# A helical minibinder against a START-like domain from Cytophagales

A proline flanked by tyrosines sits in a helix of the target, a START-like domain-containing protein from Cytophagales, and marks the site where a 65-residue minibinder was modelled.

Target sequence: MPLSATRLKHRFTVEYPINASPKILYPYLASASGLSHWFCQDVKIEGGHLYNFIWDNQPHYAEMASHRTNRSARFVFLDENKRHAADANFLDFLIEESQLTQEVYLRVVDYSEETDTIELQEMWDSLILKLREQVGG

Starting binder: MSRERLLEVLKKIREILTSPSSPSQVRRASEFFFELYFGHPQLFDGLDDEVDSIVSLALERFREQ

Backbone model:
């Protein structure tokens, strides 16, 4: 029995149409400056791969564990010692483009201890509204 | 690419982003920068401030369209 199972984690998935090309949208998902415009209070990068997401005046360290330019970015959150943890919280951003209509969608996966899906939906709706203001759609 | 040549490239990108360049010049410079940065992040060790500055400029120019 893994000790990490003492807190159940939940995967929240949501999609949003975004009126911007993948090349315009991606820097807002995959750069510290871009994320700082909409996602949280501030984002700083340390050493080219360690991201510090600042919210509530507190640091939250993550690494970009994987990415595909103009397609996806995955941030895996680190523990309080900046170390990898089993079953870590993560954020996935995936840009999808409809082959039929060429509409662009952003899929978000938010994996954490938060179980209140209404709160999560309201939070992501608010964040995406800010993102849309940055990208013009 | 040497650090010296990278800095020359970044200077040219910044010049395009801070001058009355055409929308297509801005787009090409921004896309070239992002492809270099996202594809080869190790080239930018120690340049966090310069990168942040260029990203901010590029994003502002995108919004002007």
């Amino acid at each position: 029995m893994p000790l990490s199972a003492t807190r159940l984690k939940h995967r929240f998935t949501v999609e949003y149409p975004i009126n911007a090309s993948p090349k315009i949208l991606y820097p807002y998902l995959a750069s510290a400056s871009g994320l700082s415009h909409w996602f949280c209070q501030d984002v700083k990068i340390e050493g080219g791969h360690l991201y510090n997401f600042i919210w509530d005046n507190q640091p939250h360290y993550a690494e970009m564990a994987s990415h595909r330019t103009n397609r996806s970015a995955r941030f895996v959150f680190l523990d309080e010692n900046k170390r990898h943890a089993a079953d870590a919280n993560f954020l996935d951003f995936l840009i999808e483009e409809s082959q039929l209509t060429q509409e662009v969608y952003l899929r978000v996966v938010d994996y954490s201890e938060e179980t209140d899906t209404i709160e999560l939906q309201e939070m992501w709706d608010s964040l995406i509204l800010k993102l849309r203001e940055q990208v013009g759609g | 690419m040497s650090r010296e040549r990278l800095l020359e490239v970044l200077k040219k990108i910044r010049e395009i982003l801070t001058s009355p360049s055409s929308p297509s010049q801005v787009r090409r410079a921004s896309e070239f920068f992002f492809e270099l940065y996202f594809g080869h992040p190790q080239l930018f060790d120690g340049l966090d401030d310069e990168v942040d500055s260029i990203v901010s400029l590029a994003l502002e120019r995108f919004r002007e369209q």

All structures and binding effects described here were computed, and experiments would be needed to confirm them.

In the starting model, binder helix 2 laid F34 and F38 against that proline, target P27, while binder E31 formed a salt bridge with target K23. Helix 3 contributed D48, V55, S56, L59, F62 and R63. Each mutant was compared with the working design, meaning the best sequence up to that point.

## The aromatic face of helix 2

The replacement F38H was predicted to weaken binding greatly. Binder F38 had nestled among target Y26, P27, A30, S31 and T69, with a backbone hydrogen bond to target H67. The histidine mutant could not be placed reliably, so its contacts were unknown. A smaller, more polar ring probably made a poor partner for this largely nonpolar patch.

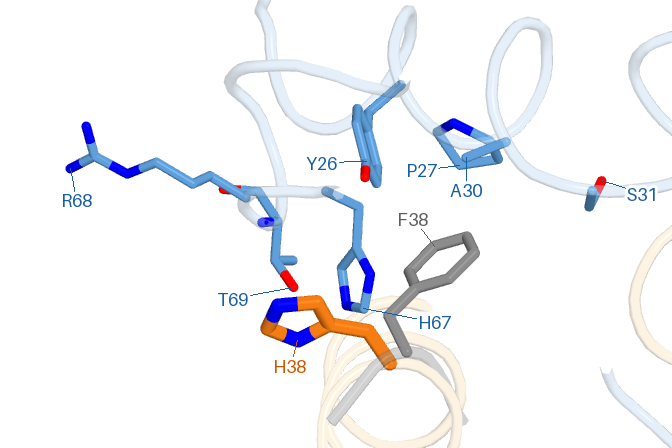
F38H laid onto the earlier pose, with the old side chain gray, the new one orange and target residues including Y26, P27, A30 and T69 blue. The close-ups each come from a single predicted structure, whose polar contacts are dashed; the text goes by what most predictions agree on, which may be fewer bonds.

F38Y was also predicted to weaken binding sharply. Tyrosine kept the ring that had met target Y26, P27 and A30, yet no dependable complex emerged. Its added hydroxyl needs both room and a hydrogen-bond partner, and the patch may have offered neither.

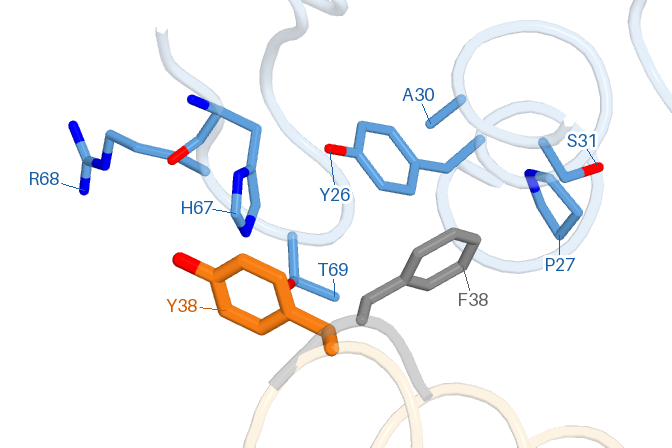
F38Y superimposed on the earlier pose, near target Y26, P27, A30, H67 and T69.

One helical turn away, F34V brought a large predicted loss of binding. Binder F34 had rested on target P27, whereas the valine mutant had no well-defined position. Aromatic faces stack well against proline rings, and valine was probably too short to supply an equivalent surface.

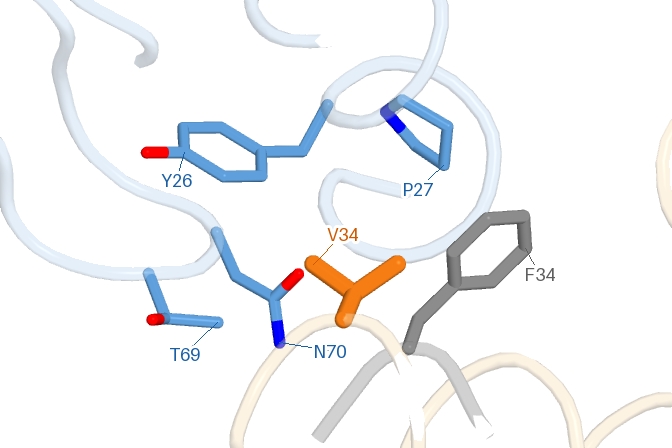
F34V with target Y26, P27, T69 and N70.

## Where helices 2 and 3 met the target

On helix 3, S56D was predicted to strengthen binding, and it entered the working design. Aspartate kept the hydrogen bond that serine had made to target S33, and elsewhere binder D48 gained a hydrogen bond to the backbone of target G48. A carboxylate is a strong acceptor for a serine hydroxyl, which may have contributed alongside the more distant change.

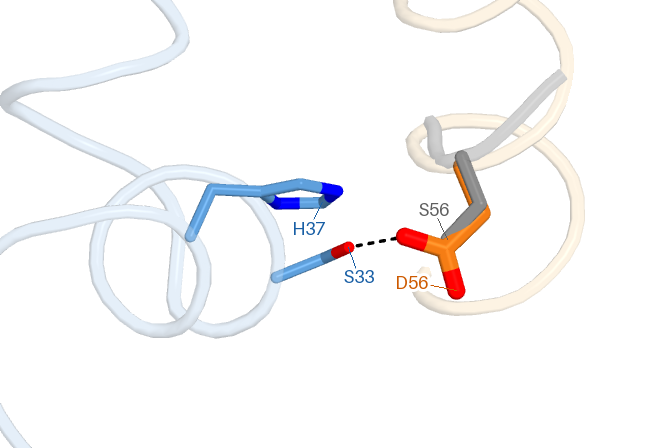
S56D beside target S33 and H37.

Back on helix 2, F34W was predicted to weaken binding severely. The phenylalanine's contact with target P27 gave way to an uncertain arrangement of the whole binder. Taken with the valine result, this suggested a space suited to phenylalanine, which a larger aromatic ring could overfill.

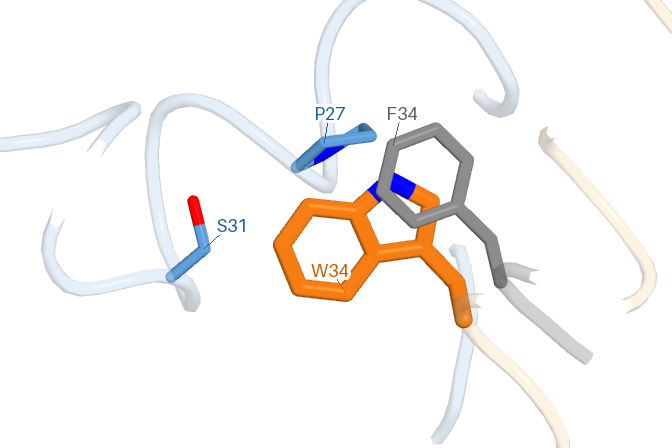
F34W with target P27 and S31.

## The middle of helix 3

Predicted binding fell steeply with L59V. Binder L59 had leaned against target Y28, and no trustworthy complex was obtained with valine. The shorter side chain may have surrendered nonpolar contact with the tyrosine while offering nothing in exchange.

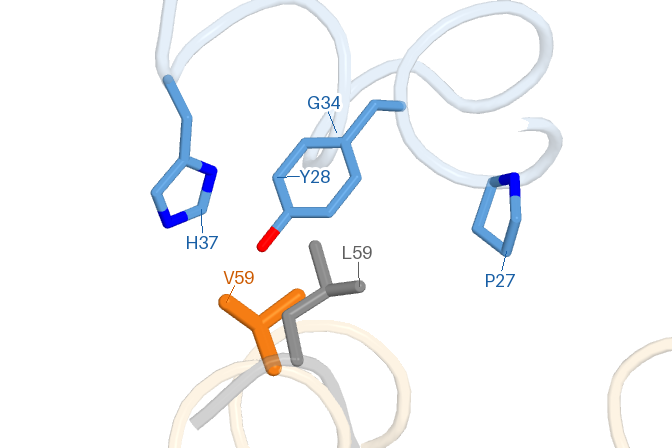
L59V laid onto the earlier pose, with target P27, Y28, G34 and H37.

The D52L mutant was predicted to bind far more weakly. Binder D52 had only grazed target A32, S33 and I45, yet leucine left the binder's placement unresolved. Such light contacts did not explain so large an effect, although a bulkier, nonpolar group may have been unwelcome beside the target serine.

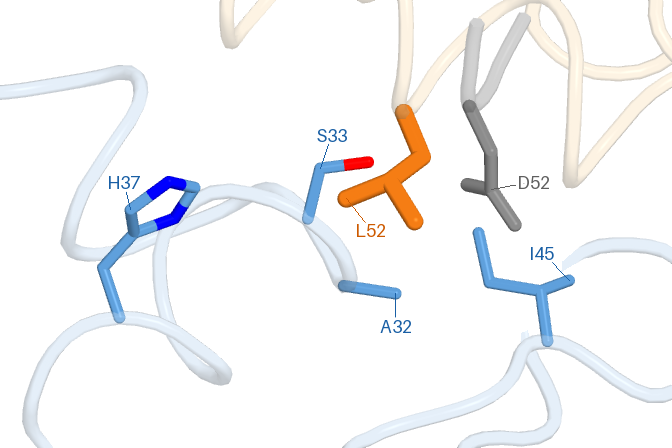
D52L near target A32, S33, H37 and I45.

L59D was predicted to weaken binding drastically. It removed the leucine that had met target Y28, and no reliable new contacts could be assigned. Burying a carboxylate against an aromatic ring means stripping away its water, a cost that probably went unpaid here.

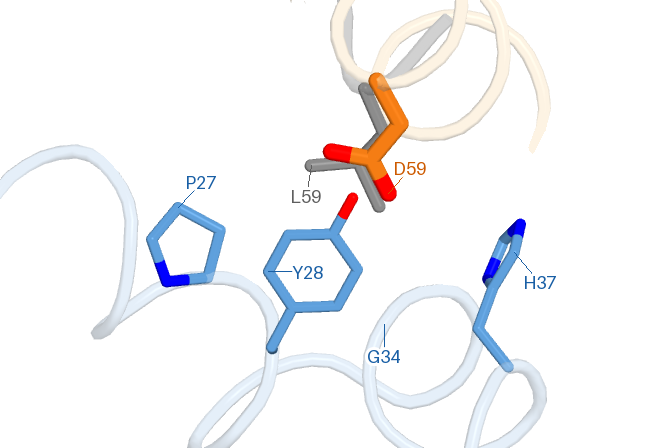
L59D overlaid on the earlier pose, with target P27, Y28, G34 and H37.

With V55K, modelled binding became much weaker. The compact binder V55 had sat against target S33, and the lysine mutant found no convincing fit. A long, charged side chain was probably hard to accommodate where the two proteins came so close.

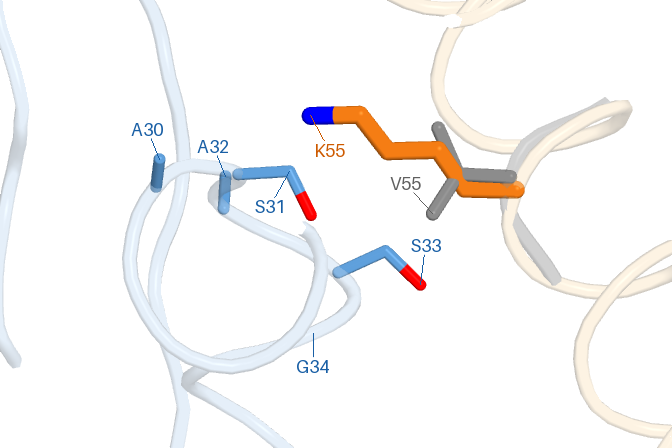
V55K laid onto the earlier pose, alongside the target stretch from A30 to G34.

D52Q was predicted to weaken binding greatly. In place of aspartate's glancing contacts with target A32, S33 and I45, there was no interface clear enough to interpret. Glutamine is polar, so polarity alone appeared insufficient, and its extra length may have mattered.

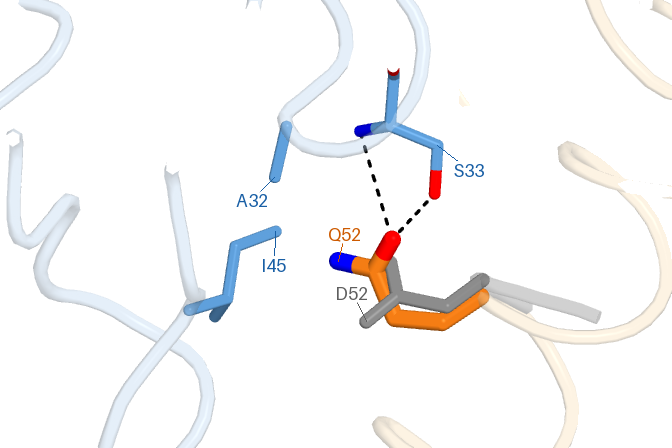
D52Q with target A32, S33 and I45.

D52T left predicted binding essentially unchanged, and the working design kept aspartate. Threonine still brushed target S33 and I45, though no longer A32. The negative charge therefore seemed dispensable. The simplest reading of the variants at binder position 52 was that it suited a side chain both short and polar.

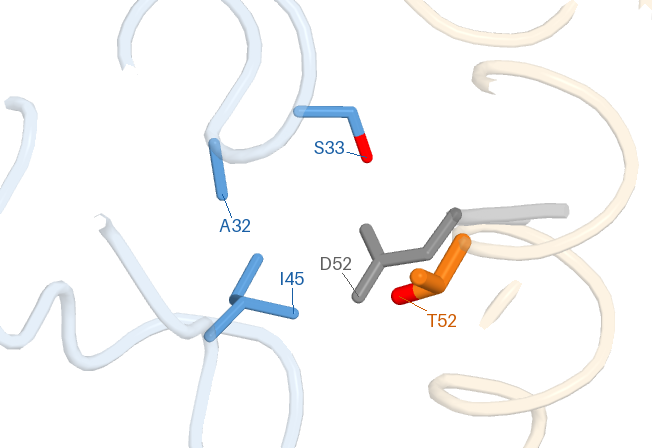
D52T with target A32, S33 and I45.

## Helices 1 and 2

R5E, on helix 1, was predicted to strengthen binding and was carried forward. Neither arginine nor glutamate touched the target consistently, so the contacts did not explain the gain. A negative charge near the start of a helix can stabilize it, and the replacement also shifted the binder's net charge, but both explanations remained conjecture.

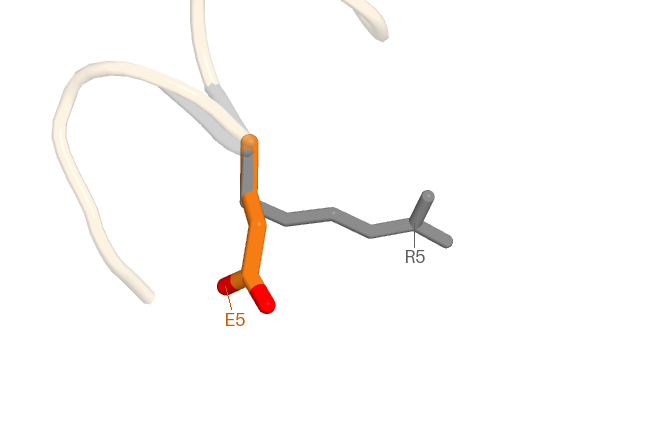
R5E on the binder, with no target residue near enough to be drawn.

In this background, F38S caused a large drop in predicted binding. Binder F38 had been touching target Y26, P27, A30 and T69, with its backbone hydrogen bond to target H67, and the serine mutant could not be positioned with any certainty. Serine has the same backbone, which pointed to the missing ring as the likely cause.

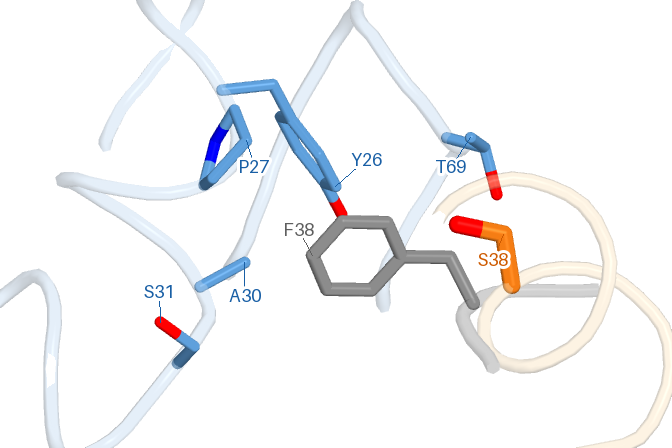
F38S laid onto the earlier pose, among target Y26, P27, A30, S31 and T69.

F38Y, now tested with S56D and R5E present, was again predicted to weaken binding sharply. The fit of phenylalanine against target Y26, P27, A30 and T69 had no credible counterpart with tyrosine. Gains elsewhere apparently could not offset the extra hydroxyl.

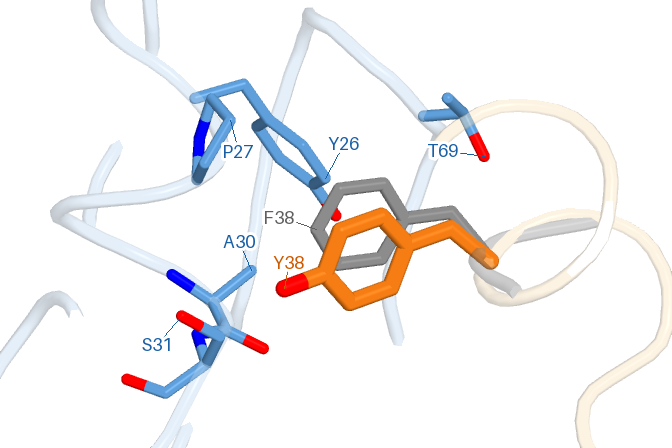
F38Y superimposed on the earlier pose, among target Y26, P27, A30, S31 and T69.

## Along the contact face of helix 3

D56L was predicted to weaken binding, so aspartate stayed. In the working design, binder D56 by now formed hydrogen bonds with target S33 and H37, whereas leucine merely lay against S33. Nonpolar contact seemed an inadequate substitute beside these polar side chains.

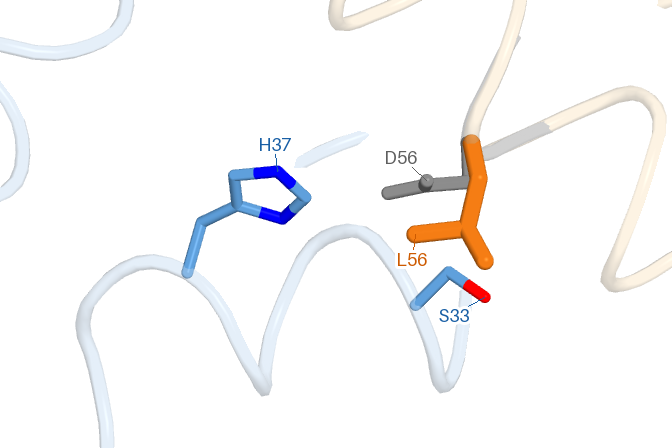
D56L beside target S33 and H37.

Predicted binding strengthened with D48S, which joined the working design. Binder D48 had pressed against target I45, and its earlier hydrogen bond to target G48 was no longer evident. Serine only skimmed I45. Less contact did not in itself explain a gain, but removing a charge from beside a hydrophobic side chain may have helped.

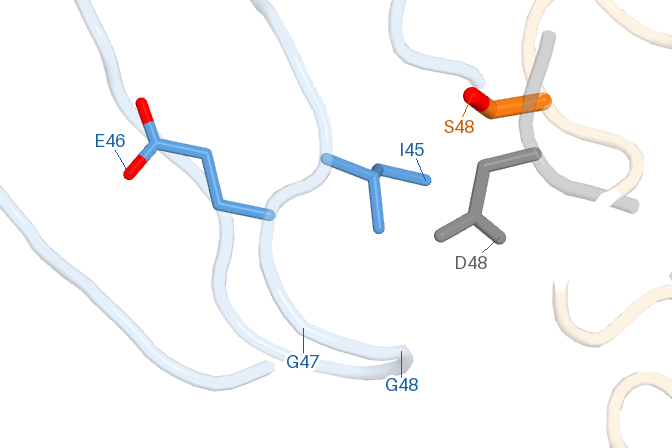
D48S near target I45, E46, G47 and G48.

L59T was predicted to strengthen binding and was retained. Leucine had simply rested against target Y28. Threonine kept that contact, added a hydrogen bond to Y28, and also reached target H37 and Q134. The binder shifted as well: its E31 gained a hydrogen bond to target S21, and both its E31 and F34 met target I24. In exchange, binder E31 lost the salt bridge with target K23, and binder F38 lost contact with target S31.

Threonine is close to valine in shape, so their contrasting outcomes suggested that the hydroxyl mattered, providing a hydrogen bond without aspartate's charge. The comparison was imperfect, because valine and aspartate had been tested before R5E and D48S were present.

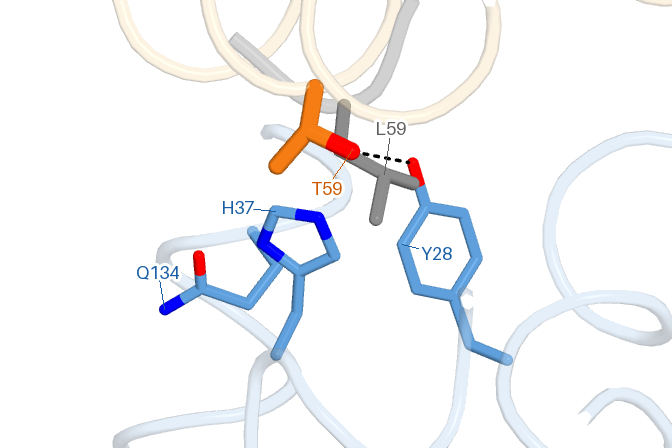
L59T with the old binder laid onto the new pose, beside target Y28, H37 and Q134.

## The interface as a whole

The best design of the series carried R5E, D48S, S56D and L59T, and was predicted to bind far more strongly than the starting binder.

Final binder: MSREELLEVLKKIREILTSPSSPSQVRRASEFFFELYFGHPQLFDGLSDEVDSIVDLATERFREQ

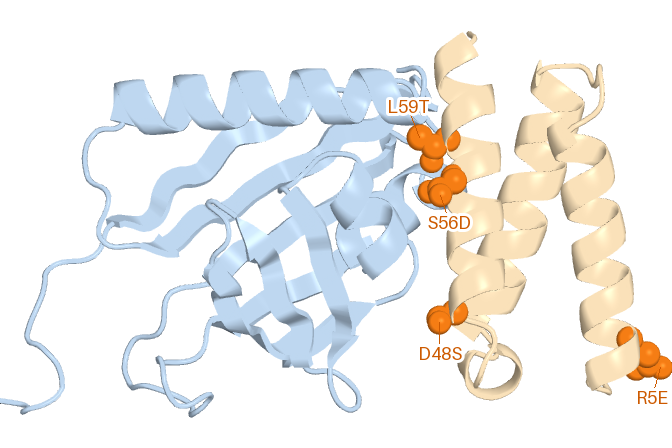
The whole final complex, with the target pale blue, the binder pale orange and the side chains that differ from the start shown as orange spheres.

On binder helix 2, the predictions favored phenylalanine at both 34 and 38, with the former covering target I24 and P27 and the latter target Y26, P27, A30 and T69. Every alternative tried there, whether smaller, larger or more polar, was strongly disfavored. Around these rings, binder R27 met target I24, binder E31 hydrogen-bonded to target S21, and binder E35 formed a salt bridge with target K23. On helix 3, binder F62 lay against target I24, Y28 and V135, and binder R63 hydrogen-bonded to target H37 and Q134. These supporting positions were never varied, so their preferences remained untested.

Along the rest of binder helix 3, the predictions favored compact, mostly polar side chains: serine at 48 near target I45, aspartate or threonine at 52 and valine at 55 beside target S33, aspartate at 56, and threonine at 59 for its hydrogen bond to target Y28. In the final model, binder D52 hydrogen-bonded to target S33 and binder D56 to target H37. Away from the interface, glutamate was preferred to arginine at binder position 5. The predictions argued against leucine or glutamine at 52, lysine at 55, leucine at 56, and valine or aspartate at 59. Overall, they favored closely fitted phenylalanines around the target's proline, next to a row of short side chains able to hydrogen-bond with its serine, histidine and tyrosine.